# Antibody Fv substitutions against valine–tRNA ligase

The starting design is an antibody Fv that the model cannot place on its target with any confidence. The target is a largely helical sequence from a gammaproteobacterial valine–tRNA ligase, the enzyme that attaches valine to its tRNA. All structures and binding outcomes here are predictions from modelled interfaces, not measurements.

Target: MADLIDKEAELARLAKEVAKLDKDISLAEGKLNNPKFTDKAPAEIIAKEQEKLAQAQQAKEKLLQHKVRIETL

Starting design: VH: EVKLVESGGGLVQPGGSLKLSCATSGFSFKYTWMYWVRQNSEKRLEWVAFILEYGGNAFYADIVKGRFTISRDNAKNTLYLQMSRLKSEDTAMYYCTRQQLVRSPSGGLVPIFGDWGQGTLVTVSA VL: DIQMTQTTSSLSASLGDRVTISCRASQDVKNWLNWYQQKPDGTVKLLIFYASRLHSGVPSRFSGSGSGTDYSLTISNLEQEDIATYFCQQIVRIRFTFGGGTKLEIL

Backbone model:
Amino acid sequence: MADLIDKEAELARLAKEVAKLDKDISLAEGKLNNPKFTDKAPAEIIAKEQEKLAQAQQAKEKLLQHKVRIETL
Amino acid sequence: EVKLVESGGGLVQPGGSLKLSCATSGFSFKYTWMYWVRQNSEKRLEWVAFILEYGGNAFYADIVKGRFTISRDNAKNTLYLQMSRLKSEDTAMYYCTRQQLVRSPSGGLVPIFGDWGQGTLVTVSA
Amino acid sequence: DIQMTQTTSSLSASLGDRVTISCRASQDVKNWLNWYQQKPDGTVKLLIFYASRLHSGVPSRFSGSGSGTDYSLTISNLEQEDIATYFCQQIVRIRFTFGGGTKLEIL
Repeated sequence: MADLIDKEAELARLAKEVAKLDKDISLAEGKLNNPKFTDKAPAEIIAKEQEKLAQAQQAKEKLLQHKVRIETL
Repeated sequence: EVKLVESGGGLVQPGGSLKLSCATSGFSFKYTWMYWVRQNSEKRLEWVAFILEYGGNAFYADIVKGRFTISRDNAKNTLYLQMSRLKSEDTAMYYCTRQQLVRSPSGGLVPIFGDWGQGTLVTVSA
Repeated sequence: DIQMTQTTSSLSASLGDRVTISCRASQDVKNWLNWYQQKPDGTVKLLIFYASRLHSGVPSRFSGSGSGTDYSLTISNLEQEDIATYFCQQIVRIRFTFGGGTKLEIL
């Protein structure tokens, strides 16, 4: 029972972290998918958004991999 | 070791269609901006299309917009270019390349294209 | 779009020579400029990024210089393997463009 409770609490915490990263991803994608931004912004500014998006997506993948490991305990 | 291998080129009549593929390995494909760059008979290089990470937005050179569609399959680490209504001026060697971001001396991120495939030849001729 | 011009389309030199390949931009590219080597078999390799930074694995006889609208690639102590076409690329805009290339032949 204690092991199941710890597992459920950890999965809930990971879900909240993933949801925050999904929001960050959506905001960065919104900018990069906007032609007014991509056609006008300097490449340096676009590269900053690209890095931010990539970092958030990579962080999300690591959390999902951790979630799978916990689910299989 | 990064690998990029293009395929699907060939001889096609004007107005025809072809689909190019670029099979990749050795890097995190789904987090990488992917590009098609072509080289014509005069040896000029020009980007044709690129696609953002995941299934992000696609960008097209004006001369191919509406005729070409870039897409990606992240599960297969493969990039595609669907070409339609081909014209003689689309005759070129088509290269697949990836963007990487590296730090400049000032700390800003600079795009580079350090890995290219060998290319696949598309010939549009009556 | 930013036009990139390599005025010299073909260049001949001898083994051991120092050669300089020029690239001019239609507007200031602020050192956001890369150099590429294309071998006769079509293989493309990055040589220099950010105007002057040597890419990993590139021999130190390659160097880049310049600023503003005028940039150069220098190959010192020319070797047989340096037979290739050399392209500059501006990356200051997301819609990057290449120069027309400079073909290097060794006498």

Binder residues are marked heavy or light and numbered sequentially along each chain. Each trial is made from, and compared with, the parent sequence, meaning the best design so far.

## Trial 1: heavy Y31S, light I91T

If heavy Y31S and light I91T are introduced, predicted binding weakens. Both put small polar side chains in place of larger, more hydrophobic ones, in CDR-H1 and CDR-L3. Neither parent nor variant has a reliable pose, so contacts cannot explain the drop.

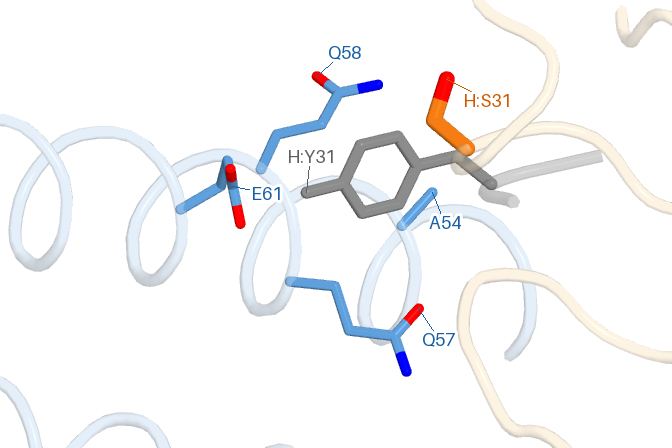
Heavy Y31S near target A54, Q57, Q58 and E61, with the old side chain gray, the new one orange and target residues blue. These views use one predicted model apiece and draw its polar contacts as dashes; some don't hold up in repeat predictions, and the text doesn't count them.

## Trial 2: heavy Y31H, heavy R103Y

Carrying heavy Y31H and R103Y, the binder is predicted to bind less well. CDR-H1 gets a smaller ring and CDR-H3 loses a positive charge, but the placement remains too uncertain to interpret.

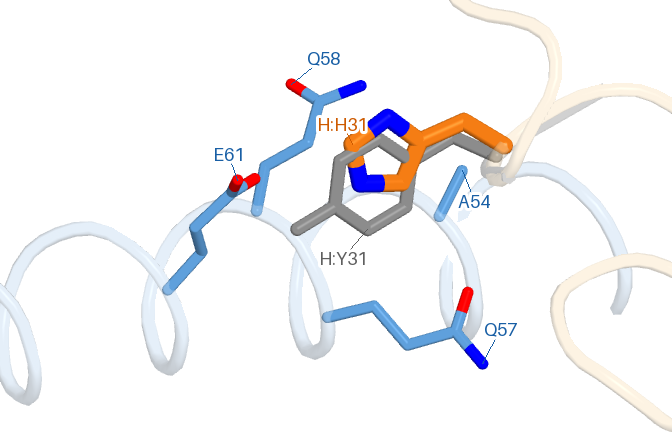
Heavy Y31H with target A54, Q57, Q58 and E61.

## Trial 3: heavy L52W, heavy N57I

Should the binder carry heavy L52W and N57I, its predicted affinity falls. The extra hydrophobic bulk in CDR-H2 yields no dependable pose, and the starting design remains the parent sequence.

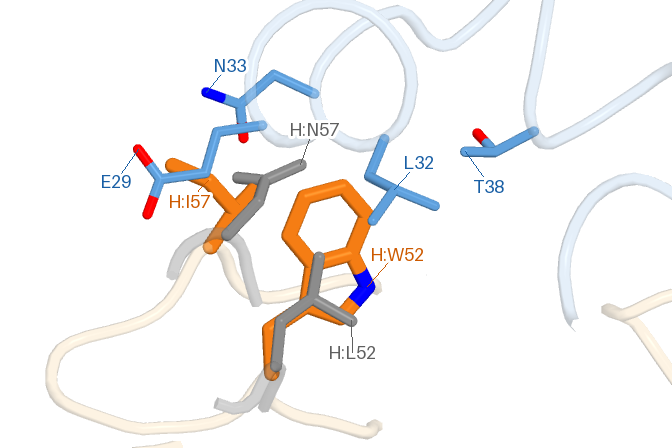
Heavy L52W and N57I with target E29, L32, N33 and T38.

## Trial 4: heavy N57R, light W32Y

With heavy N57R and light W32Y, predicted binding improves, and the variant becomes the parent sequence. A defined pose appears. Heavy R57 in CDR-H2 hydrogen-bonds to target T38 and the backbone of target L32, while light Y32 in CDR-L1 rests against target E44 and hydrogen-bonds to it. Arginine's reach and multiple donors plausibly suit this end of a target helix, though either substitution could be responsible.

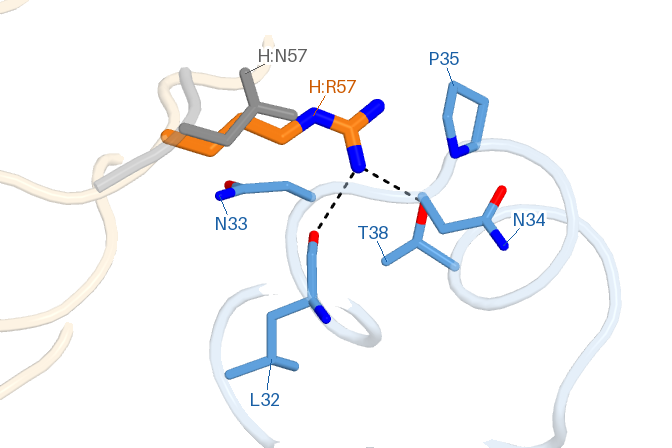
Heavy N57R with target L32, N33, N34, P35 and T38.

## Trial 5: heavy L109V, light I91V

Carrying heavy L109V and light I91V, the binder is greatly impaired in predicted binding. In the parent, heavy L109 in CDR-H3 lies against target A47 and E51, and light I91 only grazes target A43. The variant has no reliable pose, perhaps because the shorter valines fill these spaces poorly.

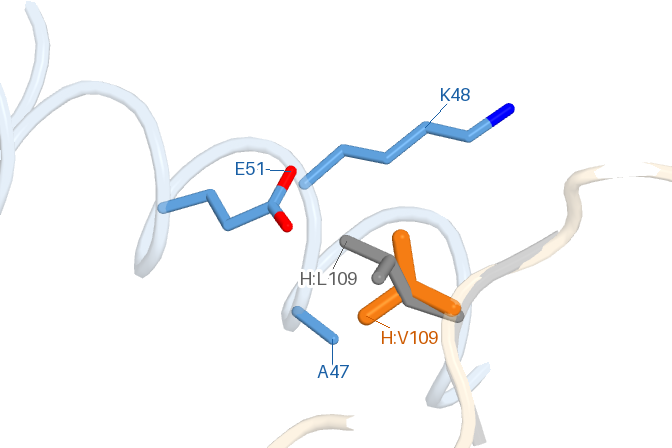
Heavy L109V with target A47, K48 and E51.

## Trial 6: heavy R103E, heavy L109V, light R93E

Should the binder carry heavy R103E, heavy L109V and light R93E, its predicted affinity falls sharply. In the parent, heavy R103 forms a salt bridge with target E51, and light R93 in CDR-L3 hydrogen-bonds to the backbone of target D39. The pose is now uncertain. Glutamates near these acidic residues may be repelled, but heavy L109 is also shortened again.

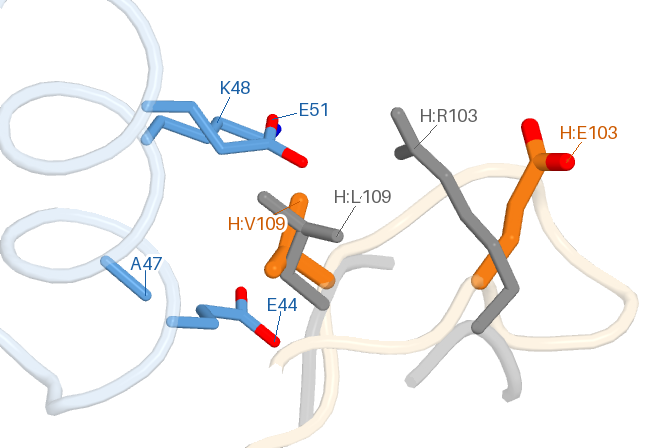
Heavy L109V and R103E with target E44, A47, K48 and E51.

## Trial 7: heavy Y31Q, heavy W33Q, heavy Q99S

If heavy Y31Q, W33Q and Q99S are introduced, predicted binding weakens greatly. The parent's heavy Y31 lies along target Q57 and Q58 and hydrogen-bonds to target E61. Heavy W33 in CDR-H1 leans on target Q50, which also hydrogen-bonds with heavy Q99 in CDR-H3. Removing both rings and shortening the glutamine probably takes away too much support, and no trustworthy pose remains.

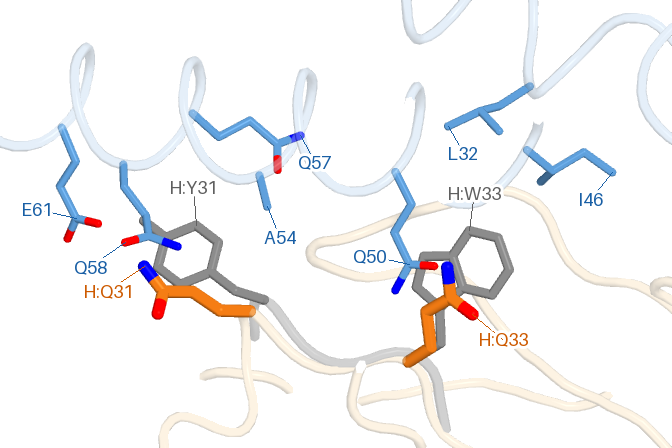
Heavy W33Q and Y31Q, laid onto the earlier design's pose, with target L32, I46, Q50, A54, Q57, Q58 and E61.

## Trial 8: heavy Y54F, heavy L101I

Carrying heavy Y54F and L101I, the binder is predicted to bind far less well. In the parent, heavy Y54 in CDR-H2 touches target Q57, and heavy L101 in CDR-H3 fits against target A47 and Q50. Both substitutions are conservative, yet the model can no longer place the binder. Isoleucine's branch near the backbone may fit badly, though the pair is not separated.

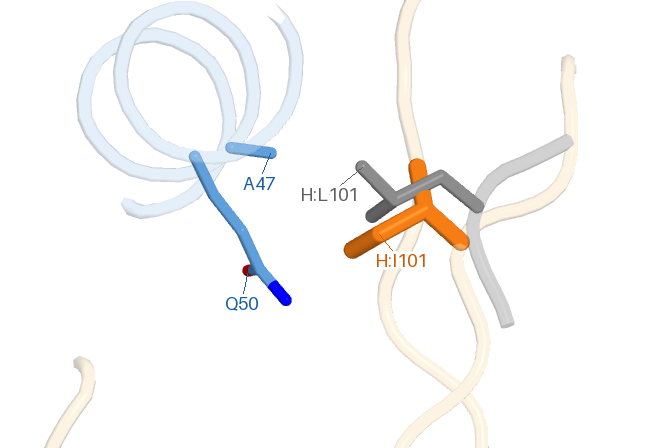
Heavy L101I with target A47 and Q50.

## Trial 9: heavy Y31E, heavy Y54D, light Y32I

Should the binder carry heavy Y31E, heavy Y54D and light Y32I, its expected affinity drops steeply. The replaced tyrosines meet target Q57, Q58 and E61 on the heavy side and target E44 on the light side. The variant has no settled pose. Lost ring surface and new negative charge near target E61 are both plausible causes.

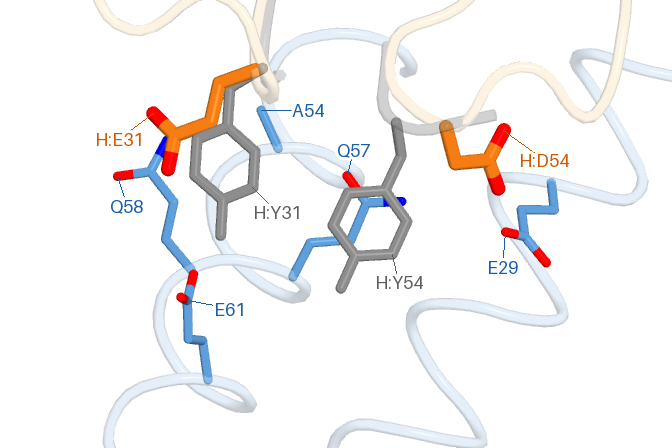
Heavy Y31E and Y54D, laid onto the earlier design's pose, with target E29, A54, Q57, Q58 and E61.

## Trial 10: heavy L109E, light R93Y

If heavy L109E and light R93Y are introduced, modelled binding weakens. The parent's leucine contact with target A47 and E51 and its arginine bond to the target D39 backbone give way to an uncertain placement. A glutamate beside target E51 is likely a poor match.

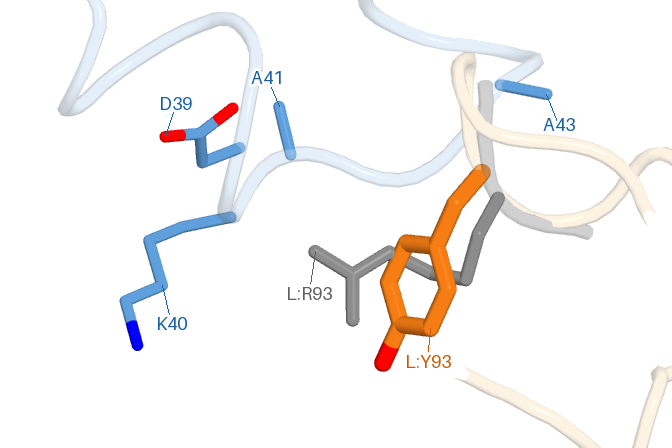
Light R93Y with target D39, K40, A41 and A43.

## Trial 11: heavy R57S, light V92A

Carrying heavy R57S and light V92A, the binder is impaired in predicted binding, although it keeps a defined pose. Heavy S57 hydrogen-bonds to target N33 instead of target L32 and T38, and heavy F59 loses contact with target T38. Light A92 in CDR-L3 retains valine's backbone-to-backbone bond with target A43. Light Y32 and I94 gain contacts with target A43 and T38 respectively, apparently too little to compensate. The loss of arginine's reach is the likelier cause.

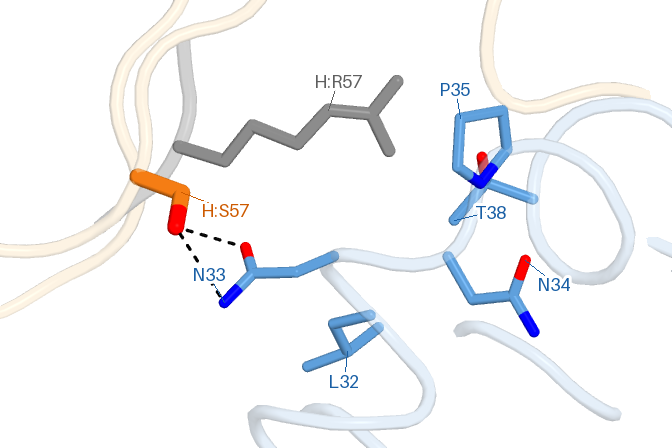
Heavy R57S with target L32, N33, N34, P35 and T38.

## Trial 12: heavy Y31D, heavy E53D

Should the binder carry heavy Y31D and E53D, its predicted affinity falls a long way. The parent's heavy E53 in CDR-H2 rests against target L53, and heavy Y31 spans target Q57, Q58 and E61. Short, charged aspartates probably cover neither surface, and the pose becomes unreliable.

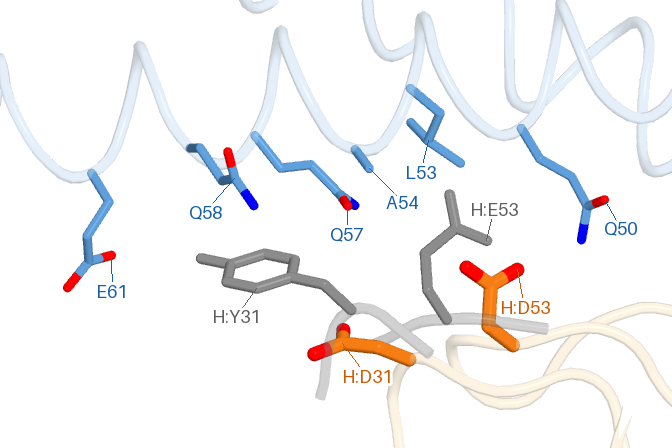
Heavy E53D and Y31D with target Q50, L53, A54, Q57, Q58 and E61.

## Trial 13: heavy E53Q, heavy R103T

If heavy E53Q and R103T are introduced, predicted binding improves greatly, and this variant becomes the parent sequence. Heavy Q53 keeps the contact with target L53 and adds a hydrogen bond to the target Q50 backbone. Its amide can donate to a carbonyl, which a charged glutamate cannot. Light I94 also gains contact with target A43.

Heavy T103 gives up the salt bridge to target E51 and makes no lasting contact. That bridge is evidently dispensable here, though the gain belongs to the pair.

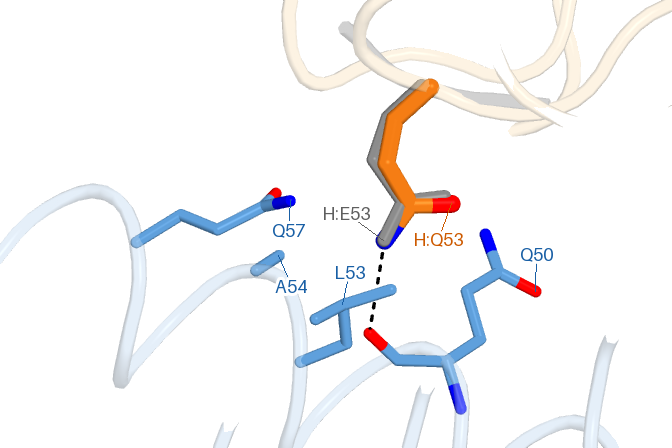
Heavy E53Q with target Q50, L53, A54 and Q57.

## Trial 14: heavy L109N, light R93D, light I94M

Carrying heavy L109N, light R93D and light I94M, the binder is severely impaired in predicted binding. In this parent, heavy L109 meets target A47 and E51, light R93 bonds to the target K40 backbone, and light I94 sits against target A43 and I46. The variant cannot be placed reliably. Disturbed hydrophobic contacts and an aspartate near target D39 may both contribute.

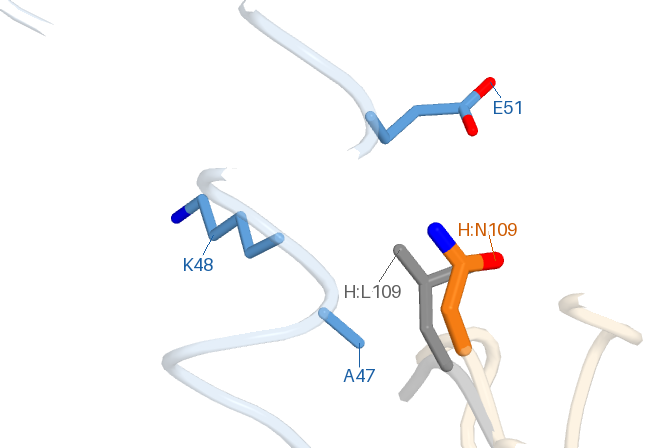
Heavy L109N with target A47, K48 and E51.

## Trial 15: heavy Y54L, heavy L109Y

Should the binder carry heavy Y54L and L109Y, its predicted affinity holds about steady, and the parent sequence is kept. Heavy L54 still touches target Q57, while heavy Y109 covers target A47 and E51 and adds K48. Against that, heavy Q53 loses its bond to the target Q50 backbone and light I94 leaves target A43. Both substituted positions seem to accept another large, mostly nonpolar side chain.

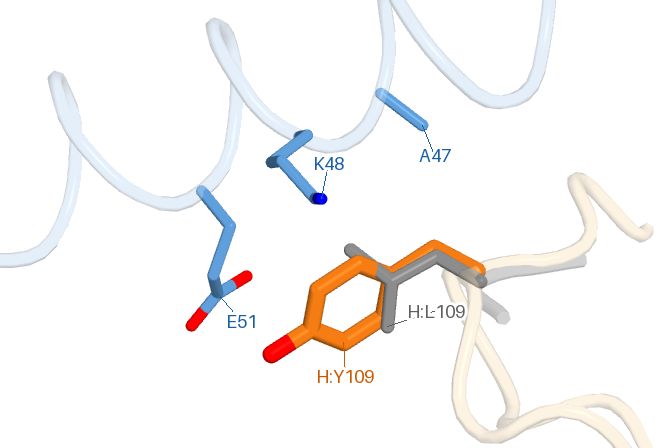
Heavy L109Y with target A47, K48 and E51.

## Trial 16: light Y32V, light R53E, light R93G

If light Y32V, R53E and R93G are introduced, predicted binding improves, and all three pass into the parent sequence. Light V32 gives up tyrosine's contacts with target E44 and only brushes target A43. Light G93 loses the bond to the target K40 backbone and just skims target A41, A43 and I46. Light position 53, in CDR-L2, has no consistent contact before or after.

CDR-H3 takes over target E44: heavy S106 hydrogen-bonds to it and heavy V110 presses against it. Heavy L109 loses target A47, and light I94 loses target A43. Smaller light-chain residues may let the heavy loop settle, but no single substitution can be credited.

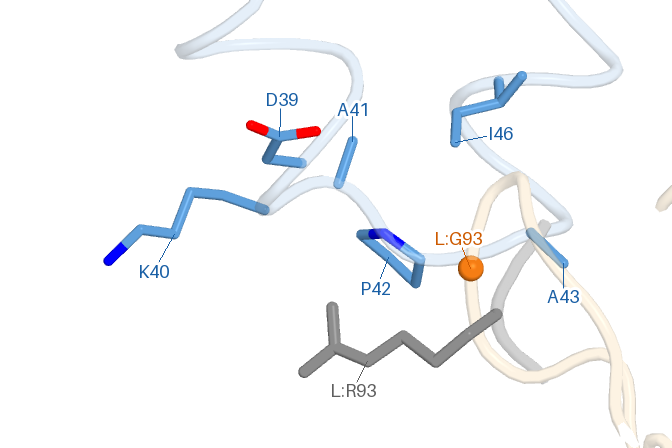
Light R93G with target D39, K40, A41, P42, A43 and I46.

## Trial 17: heavy Q53E, heavy R57N, light G93R

Carrying heavy Q53E, heavy R57N and light G93R, the binder is predicted to be much weaker. All three restore starting residues, and the pose turns uncertain. The heavy substitutions remove the side chains that bond to target T38 and the backbones of target Q50 and L32, supporting their importance. Renewed bulk at light 93 may also matter.

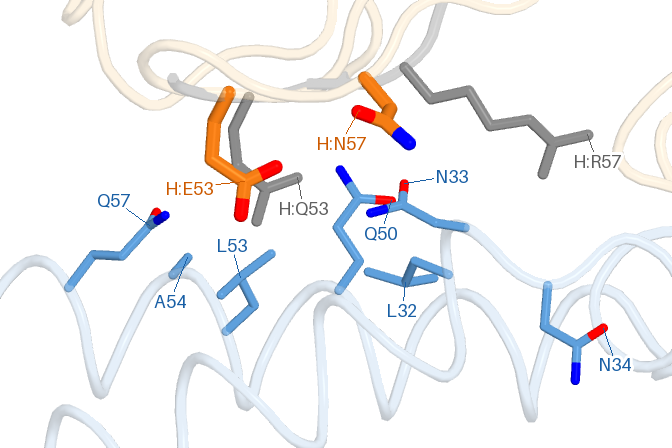
Heavy Q53E and R57N with target L32, N33, N34, Q50, L53, A54 and Q57.

## Trial 18: heavy F59N, light G93D

Should the binder carry heavy F59N and light G93D, its predicted affinity falls sharply. A pose survives, but heavy N59 in CDR-H2 lacks phenylalanine's contact with target T38, and light D93 loses glycine's slight contacts with target A41, A43 and I46. Heavy L52 and R57 gain contacts with target L32 and N33 respectively. These apparently cannot offset the missing ring, the added acid, or both.

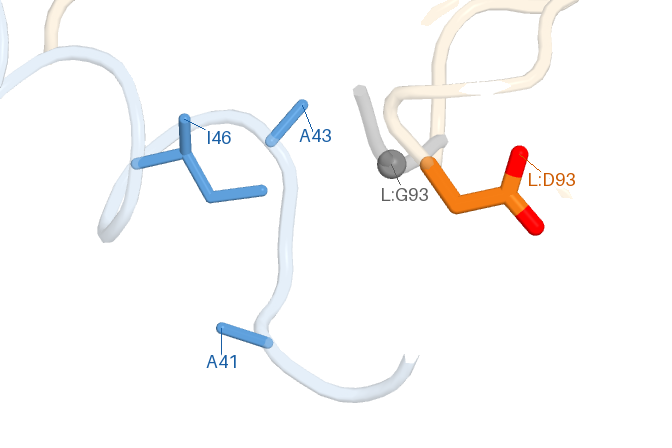
Light G93D with target A41, A43 and I46.

## The final design

The best design is the trial 16 variant, which has a confidently modelled interface and is predicted to bind far better than the start. It carries heavy E53Q, N57R and R103T, and light W32V, R53E and R93G.

Final design: VH: EVKLVESGGGLVQPGGSLKLSCATSGFSFKYTWMYWVRQNSEKRLEWVAFILQYGGRAFYADIVKGRFTISRDNAKNTLYLQMSRLKSEDTAMYYCTRQQLVTSPSGGLVPIFGDWGQGTLVTVSA VL: DIQMTQTTSSLSASLGDRVTISCRASQDVKNVLNWYQQKPDGTVKLLIFYASELHSGVPSRFSGSGSGTDYSLTISNLEQEDIATYFCQQIVGIRFTFGGGTKLEIL

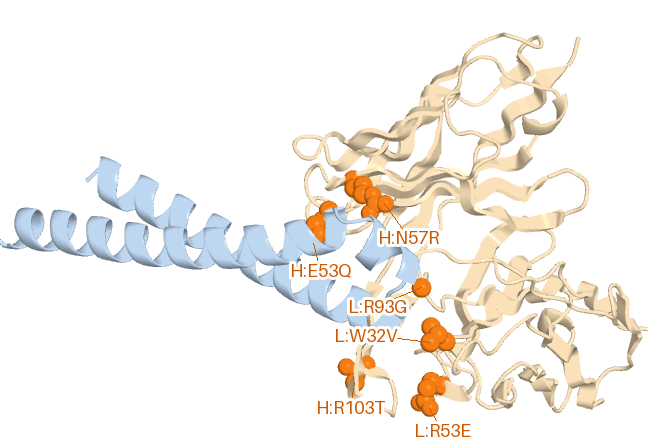
The whole final complex, with the target pale blue, the binder pale orange and side chains that differ from the start as orange spheres.

## What the target wants

The predictions favor long hydrogen-bond donors in CDR-H2: heavy R57 for target T38 and the L32 backbone, and heavy Q53 for the target Q50 backbone. They also favor rings along the helices, with heavy Y31 at target Q57, Q58 and E61, heavy W33 at target L32, I46 and Q50, and heavy F59 at target T38. Heavy 54 and 109 appear to suit either leucine or tyrosine.

In CDR-H3, the favored design holds target Q50 with heavy Q99 and L101, and target E44 with heavy S106 and V110. Light V92 bonds to target A43 through its backbone, and hydrophobic light I94 meets target T38 and I46. Salt bridges join heavy K30 to target E61 and light R95 to target D39, although neither position is varied. Small residues at light 32 and 93 work together in this design.

The predictions disfavor acids at heavy 31, 103 and 109 or light 93, all near acidic target residues. They also disfavor shrinking heavy 57 or 109 and exchanging the contact rings for polar side chains. Every trial combines substitutions, so these preferences are inferences about individual positions.